# Designing a minibinder against a DUF6398 domain-containing protein

Target, a DUF6398 domain-containing protein from Bacteroidota: MDTKQIKRKKEEELIELVSNFCQEKLNEEYKQLCIELVQKLGRKRNVPFLTGKMEIWAASVIYTIGNLNFLFDKSFEPYIPSSDIHNYFGTKSSTVGAKSKLIRDMLKLDRIFNNEFATGHMVDSNPLNQFVMIDDMIMPIESLPEEYQQMVREARARGEDISFRTNG

Starting minibinder: SFYEILKSMTKSQLEFLLELFEEQYEKIEKEFKKSGGNDKELKRKLKVTKYFIEEVKEVLKEQ

The predicted pose of the binder on its target:
């Protein structure tokens, strides 16, 4: 089996693992977001899931999408405890947390800048979407000139990186 | 308005946002001290960040 075939097989295995969990414990929207994250990781020049246990990768993908969308916060819907992920895959929370941080760093994902992997509810109604990074500061979008406010909203709707410099 | 945005947030969201602003303040404060307390832009950033922190704390008290 050549390198492309190995990657394809592992990607399909990961997709199946995250899909089964989301169908059982979550919903179709979370399933699609997890699949998209696996596919984005598979498009990296150095594909990270070619090594390590697929269960740890699957748990870490689901944990990443959940973290980005406040899945583990009882104030939001849907809600599950993070232990549901760890129990399902037989993983330790510390291991999954570390790999989730690796994923977020590699893809530059953050709750405030989460447009690409946001649930529909988060896109429409998450008050944290009212904040942006400007000159290395987190700022309310309403504090910006109107032109920049519109640019930020449009970039987020497209899932783009929205860190801005005011002197540019 | 910023206050209205904060009022629409849950307690957990407000606590998370407060943590983010406090981390921002600490980072900028460290840079400001390295500058000898003379960097006007860093001083402005501290004042703005402190305003945000105070507003979040005020809304949290209302929760």
């Amino acid at each position: 089996m050549d390198t492309k075939q190995i990657k394809r097989k592992k990607e399909e295995e990961l997709i199946e693992l995250v899909s089964n969990f989301c169908q059982e414990k979550l919903n179709e929207e979370y399933k699609q977001l997890c699949i998209e994250l696996v596919q984005k990781l598979g498009r990296k020049r150095n594909v990270p899931f070619l090594t390590g246990k697929m269960e740890i990768w699957a748990a870490s993908v689901i944990y990443t999408i959940g973290n980005l969308n406040f899945l583990f916060d009882k104030s939001f819907e849907p809600y599950i405890p993070s232990s549901d992920i760890h129990n399902y895959f037989g993983t330790k929370s510390s291991t999954v947390g570390a790999k989730s941080k690796l994923i977020r760093d590699m893809l530059k994902l953050d709750r405030i800048f989460n447009n690409e992997f946001a649930t529909g509810h988060m896109v429409d109604s998450n008050p944290l979407n009212q904040f942006v990074m400007i000159d290395d500061m987190i700022m309310p979008i309403e504090s910006l000139p109107e032109e920049y406010q519109q640019m930020v909203r449009e970039a987020r709707a497209r899932g783009e990186d929205i860190s801005f410099r005011t002197n540019g | 308005s910023f206050y209205e945005i904060l009022k629409s947030m849950t307690k957990s969201q407000l606590e998370f946002l407060l943590e983010l602003f406090e981390e921002q303040y600490e980072k900028i404060e460290k840079e400001f001290k390295k500058s000898g307390g003379n960097d006007k832009e860093l001083k402005r950033k501290l004042k703005v960040t402190k305003y945000f922190i105070e507003e979040v704390k005020e809304v949290l008290k209302e929760q």

Every structure and every effect on binding described here is computed, and none has been measured.

## Contacts across the binder's helices

Problem: What happens when helix 2 of the starting binder takes Ser12 to Arg and Phe16 to Ile?

Solution: Predicted binding is essentially unchanged. Neither design settles into a reliable position on the target, so there are no contacts to compare. The starting design remains the incumbent, the best so far.

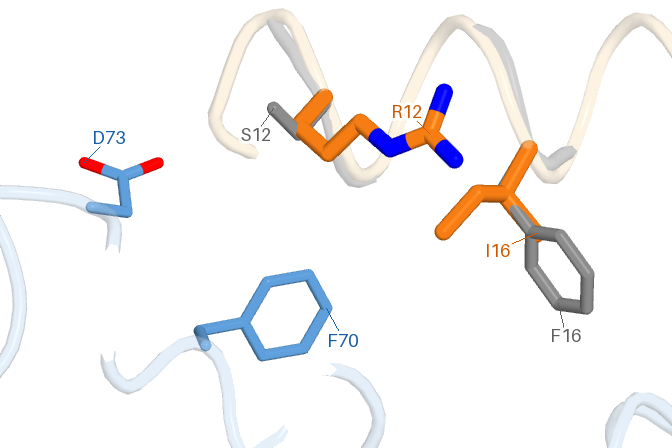
Ser12 to Arg and Phe16 to Ile near target Phe70 and Asp73, with the old binder overlaid on the new pose, old side chains gray, new ones orange and target residues blue. The close-ups each come from a single predicted structure, whose polar contacts are dashed; only those that persist from model to model count as bonds in the text.

Problem: How does the binder fare with Ile5 to Met in helix 1 and Gln13 to Val in helix 2?

Solution: Predicted binding is greatly improved, and this design becomes the incumbent. A defined pose appears, with Met5 against target Gln130 and Phe131, and Val13 among target Phe70, Phe76 and Pro127. That nonpolar pocket plausibly suits valine better than a polar amide, though the mutations share the credit.

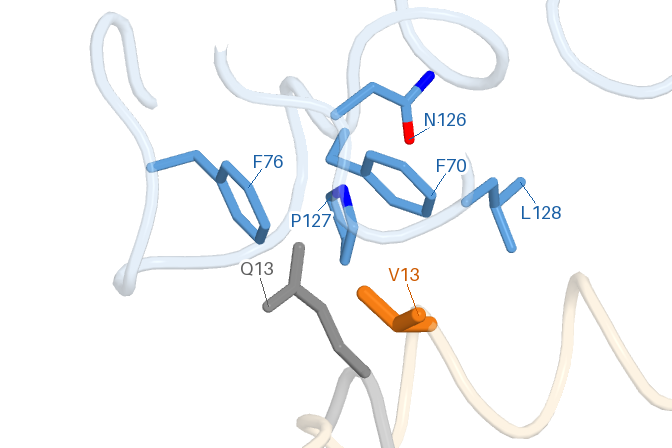
Gln13 to Val, with target Phe70, Phe76, Pro127 and Leu128.

Problem: Now take Ile28 to Phe in helix 2 and Lys45 to Ile in helix 3. Which way does the prediction move?

Solution: Predicted binding is reduced. Ile28 only grazes target Met137, whereas Phe28 rests against it and Asp136. Ile45 keeps the lysine's contact with Met137 but cannot donate its hydrogen bond to the target's Asp135 backbone, a loss that may outweigh the added packing.

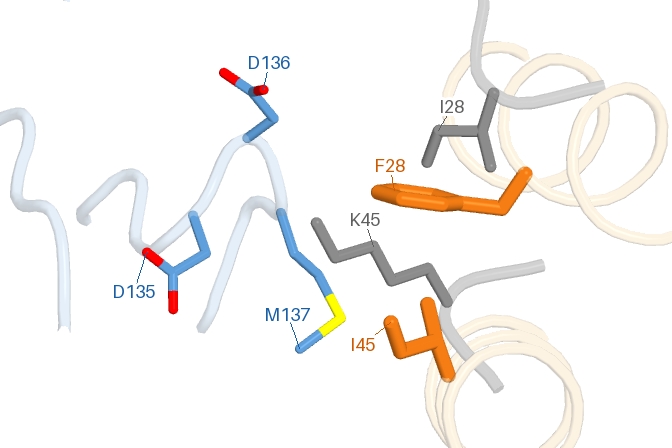
Lys45 to Ile and Ile28 to Phe, beside target Asp135, Asp136 and Met137.

Problem: What follows from Leu17 to Phe and Glu19 to Gln, both in the binder's helix 2?

Solution: Predicted binding is sharply reduced. Phe17 adds target Pro127 to the leucine's partners, Leu128 and Phe131, but neutral Gln19 gives up the salt bridge to target Arg104. Binder Glu23 also parts from target Lys101, so the larger ring may be shifting the helix.

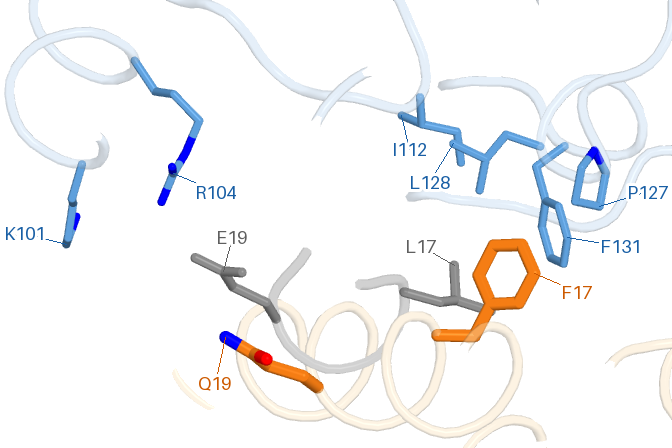
Leu17 to Phe and Glu19 to Gln, with target Lys101, Arg104, Leu128 and Phe131.

Problem: Suppose Glu19 to Gln is paired with Met5 to Ile in helix 1. What then?

Solution: The pair reduces predicted binding. The bridge to target Arg104 disappears again, and Ile5 touches target Gln130 and Glu142, leaving the Phe131 ring that flexible methionine reaches. A pose survives with the original isoleucine, which hints that Val13 matters more for establishing it.

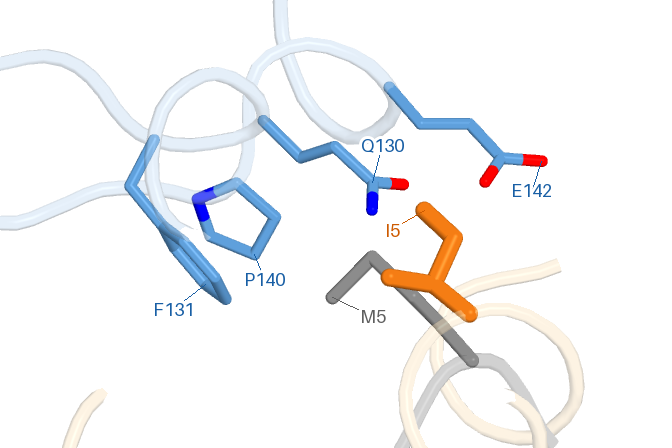
Met5 to Ile, with target Gln130, Phe131 and Glu142.

## The middle of helix 2

Problem: How do the binder mutations Phe16 to Leu and Glu23 to Arg compare with the incumbent?

Solution: Predicted binding is reduced. Leu16 keeps target Phe70 and Leu128 while trading Asn67 and Leu68 for Arg111 and Ile112. Glu23 pairs with target Lys101 but sits near acidic Asp105 and Asp110, and Arg23 bridges to Asp110 instead. That looks sensible, yet binder Glu19 loses target Arg104 and Leu17 loses Leu128, perhaps offsetting it.

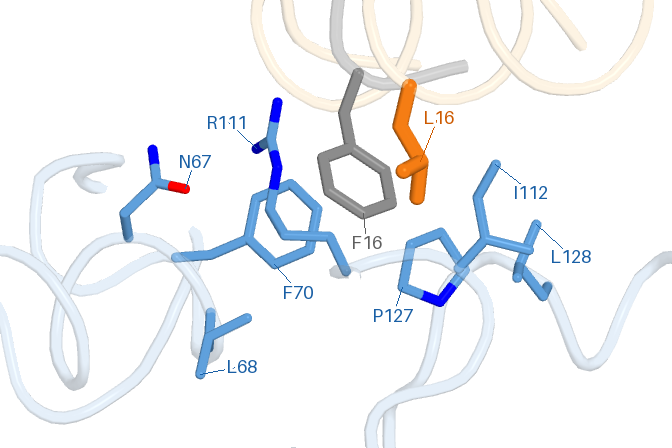
Phe16 to Leu, among target Asn67, Leu68, Phe70, Arg111 and Leu128.

Problem: What about Leu20 to Tyr with Lys27 to Arg, further along the same helix?

Solution: A large reduction in predicted binding follows. Tyr20 keeps target Ile112 and Ile138 but loses Asp110, while Arg27 finds a hydrogen bond to the target's Asp136 backbone where lysine has no lasting partner. The salt bridges of binder Glu19 and Glu23 vanish, suggesting that the bulky ring displaces its neighbours.

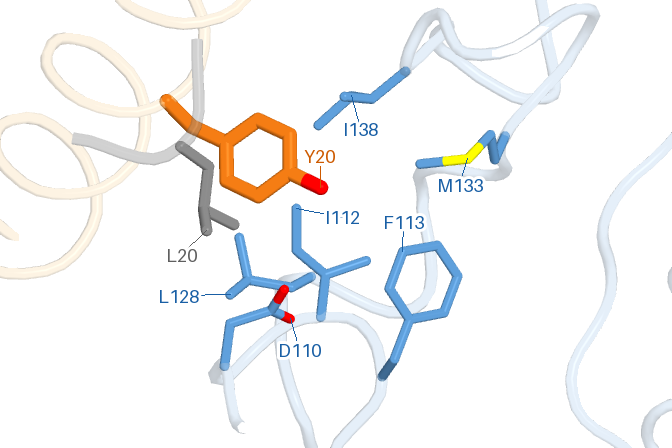
Leu20 to Tyr, with target Asp110, Ile112 and Ile138.

Problem: Where do Phe16 to Thr in helix 2 and Val48 to Ile in helix 3 leave the binder?

Solution: Predicted binding is improved, and both mutations pass into the incumbent. Thr16 gives up the ring's broad packing and only brushes target Phe70, Arg111 and Leu128, while the longer Ile48 extends from target Met137 to Met139. Binder Glu19 and Leu20 now meet target Arg111, though Glu23 loses Lys101. Better nonpolar coverage of the methionines, more room for Arg111, or both could explain the gain.

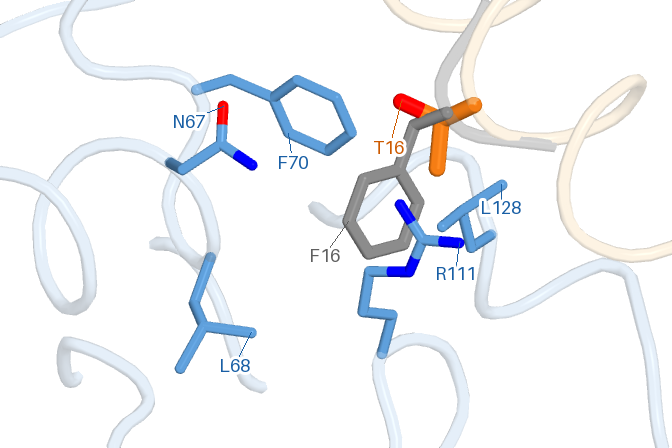
Phe16 to Thr, with target Asn67, Leu68, Phe70, Arg111 and Leu128.

## The binder's N-terminal end and other contact points

Problem: What comes of Met5 to Lys in helix 1 and Met9 to His in the following loop?

Solution: Predicted binding is greatly reduced. Lys5 forms a salt bridge with target Glu142, but both methionines' contacts with target Phe131 are gone, and His9 merely skims Pro127 and Gln130. Binder Phe2 also loses its backbone hydrogen bond to Glu142. A charge pair seems a poor trade for covering an aromatic ring.

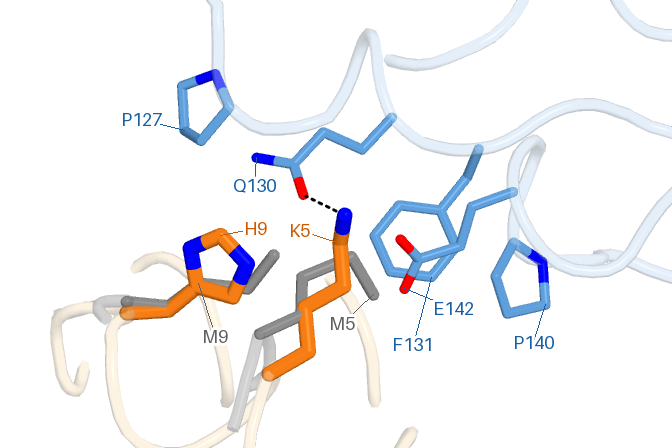
Met5 to Lys and Met9 to His, near target Pro127, Gln130, Phe131 and Glu142.

Problem: How does the design respond to Phe2 to Ser in helix 1 and Leu20 to His in helix 2?

Solution: It shows reduced predicted binding. Ser2 keeps the backbone hydrogen bond to target Glu142 but is too small to cover Phe131 and Pro140. His20 retains target Ile112 and exchanges Arg111 for Ile138. Binder Phe21 leaves target Phe131 too, so exposing that ring may be part of the cost.

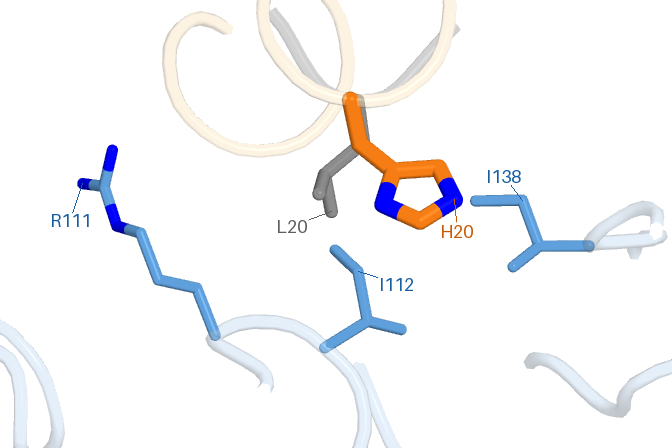
Leu20 to His, with target Arg111, Ile112 and Ile138.

Problem: Consider Ser1 to Ile at the binder's tip and Lys45 to Tyr in helix 3. What is the effect?

Solution: Predicted binding is strongly reduced. Either residue at position 1 makes only glancing contact with target Glu142, but neighbouring Phe2 loses its backbone hydrogen bond there. Tyr45 lies against target Met137 without the lysine's bond to the Asp135 backbone. These missing polar anchors are the likely cause.

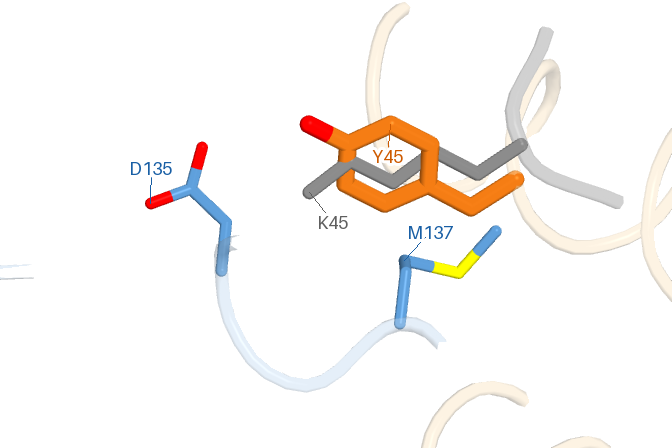
Lys45 to Tyr, beside target Asp135 and Met137.

## The first turns of helix 2 and their surroundings

Problem: What do Leu17 to Arg in helix 2 and Lys45 to Arg in helix 3 do together?

Solution: They greatly reduce predicted binding, and no trustworthy pose remains. Lys45 to Arg preserves the charge facing target Asp135. Leu17 to Arg puts a charge where leucine nestles against target Leu128 and Phe131, making it the likelier culprit.

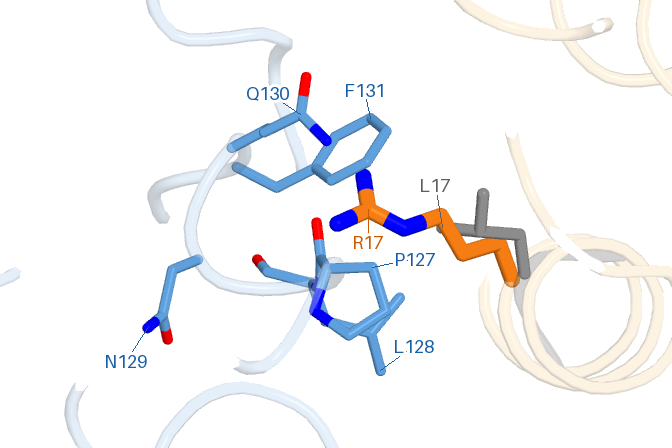
Leu17 to Arg, overlaid on the incumbent's pose, near target Pro127, Leu128 and Phe131.

Problem: And if the binder takes Val13 to Ile, with Phe52 to Leu in helix 3?

Solution: Predicted binding is reduced. Ile13 keeps the valine's pocket and adds target Leu128, while Leu52 holds target Pro140 but no longer reaches Met139. Binder Glu19 and Leu20 also lose target Arg111. Crowding at 13 and thinner packing at 52 are both possible explanations.

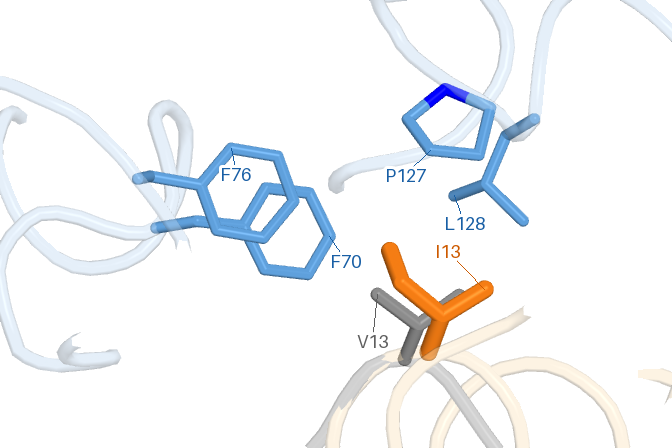
Val13 to Ile, among target Phe70, Phe76, Pro127 and Leu128.

Problem: How do Val13 to Thr and Leu17 to Gln, a helical turn apart, affect the design?

Solution: Predicted binding is severely reduced, and the binder can no longer be placed with confidence. Threonine is shaped like valine and glutamine is near leucine in size, so polarity is the probable cause. Target Phe70, Phe76, Leu128 and Phe131 offer little to replace the water that polar groups shed on burial.

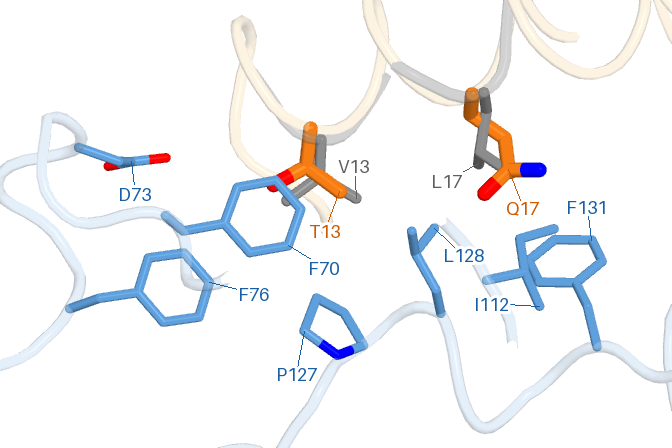
Val13 to Thr and Leu17 to Gln, overlaid on the incumbent's pose, with target Phe70, Phe76, Leu128 and Phe131.

Problem: What is the result of Ser12 to Trp in helix 2, combined with Lys45 to Arg?

Solution: The result is reduced predicted binding. Trp12 spreads over target Phe70, Phe72 and Asp73 but loses the serine's hydrogen bond to Asp73. Arg45 keeps the lysine's contacts and adds a salt bridge to target Asp135. With so much gained, the contacts do not fully explain the decline.

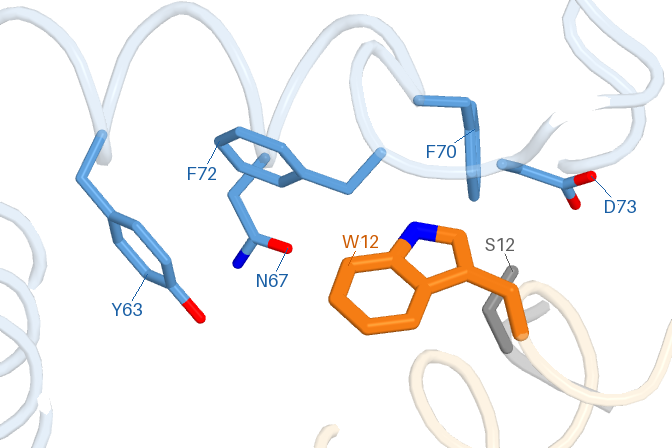
Ser12 to Trp, with target Phe70, Phe72 and Asp73.

Problem: How does helix 2 respond to Val13 to Asp and Gln24 to Tyr?

Solution: Predicted binding is heavily reduced, and the binder docks differently. Asp13 finds no steady partner, as expected of a charge offered a nonpolar pocket. Gln24 lies along target Met137 and Ile138 and hydrogen bonds to the Ile138 backbone, whereas Tyr24 ends up at Pro127 and Gln130.

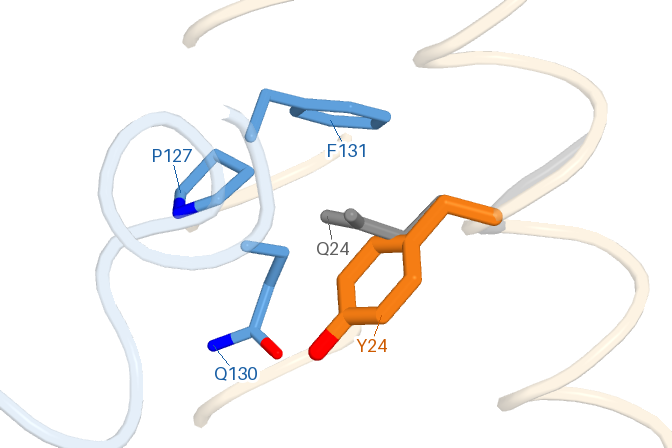
Gln24 to Tyr, with the old binder overlaid on the new pose, near target Pro127, Gln130 and Phe131.

Problem: What should we expect from Phe2 to Val in helix 1 and Ser12 to Leu in helix 2?

Solution: Predicted binding is about unchanged, and the incumbent stays. Val2 keeps target Pro140 but loses Phe131 and the backbone bond to Glu142. Leu12 swaps the hydrogen bond to target Asp73 for wider packing that takes in Phe70 and Phe72. Gains and losses may simply cancel.

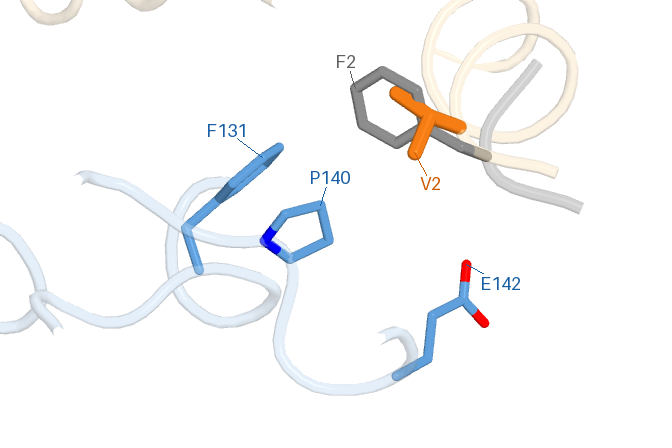
Phe2 to Val, with target Phe131, Pro140 and Glu142.

## Around binder position 20

Problem: What happens with Thr10 to Ser in the loop and Leu20 to Lys in helix 2?

Solution: Predicted binding is improved, making this design the incumbent. Ser10 keeps the threonine's hydrogen bond to target Asp73 with less bulk. Lys20 leaves target Arg111, lays its hydrocarbon stem along Ile112 and Ile138, and forms a salt bridge with Asp110, apparently suiting this partly greasy, partly acidic site. Binder Met9, Ser12 and Val13 gain contacts, though Glu19 loses target Arg111.

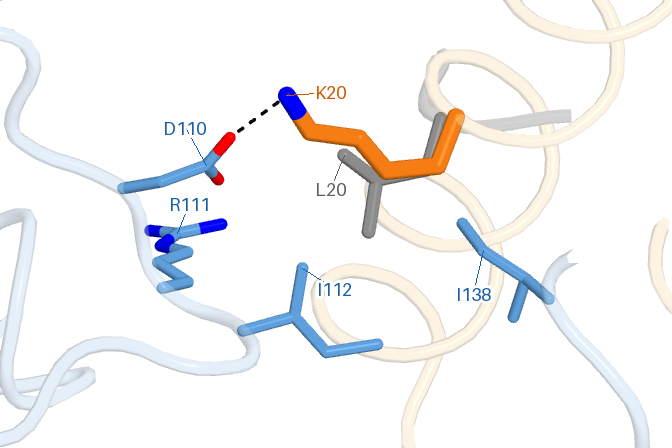
Leu20 to Lys, with target Asp110, Arg111, Ile112 and Ile138.

Problem: How does the binder fare with Met5 to Glu in helix 1 and Lys20 to Leu in helix 2?

Solution: Predicted binding is reduced. Glu5 abandons target Gln130 and Phe131 and brings its negative charge close to Glu142. Leu20 retains target Ile112 but loses Ile138 and the Asp110 bridge. Either mutation could be responsible.

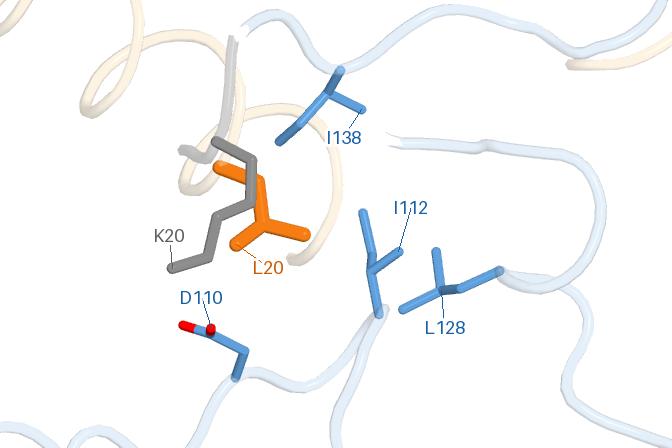
Lys20 to Leu, with target Asp110, Ile112 and Ile138.

## What the target wants

The best design carries Ile5 to Met, Thr10 to Ser, Gln13 to Val, Phe16 to Thr, Leu20 to Lys and Val48 to Ile. Its modelled interface is confident, and its predicted binding is greatly improved over the start.

Final minibinder: SFYEMLKSMSKSVLETLLEKFEEQYEKIEKEFKKSGGNDKELKRKLKITKYFIEEVKEVLKEQ

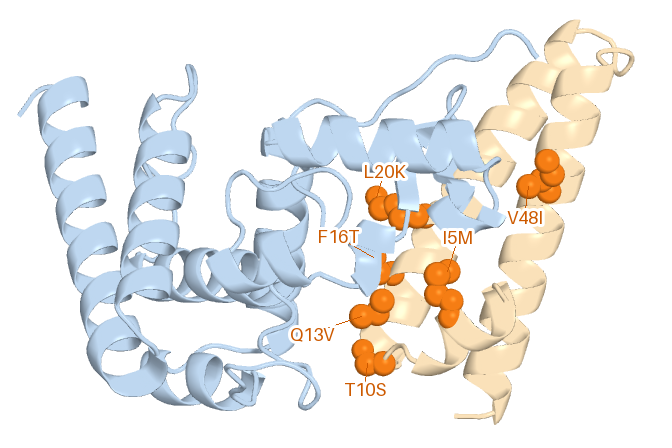
The whole final complex, with the target pale blue, the binder pale orange and side chains that differ from the start as orange spheres.

The predictions favor a nonpolar core of modest size, with binder Val13 against target Phe70, Phe76, Pro127 and Leu128, and Leu17 against Leu128 and Phe131. Binder Phe2, Met5, Met9 and Phe21 help cover target Phe131, while Ile28, Ile48 and Phe52 line the strand from Met137 to Pro140.

Around this core, they favor well-placed polar groups. Binder Ser10 and Ser12 hydrogen bond to target Asp73, the small Thr16 to Arg111, Gln24 to the Ile138 backbone and Lys45 to the Asp135 backbone. Binder Lys20 supplies a long stem and a positive tip for target Asp110.

Because mutations come in pairs, each position's preference is an inference. With that caution, the predictions argue against polar or charged residues at binder positions 13 and 17, charges at 5, rings at 20, replacing Lys45, and bulk added merely to touch more of the target.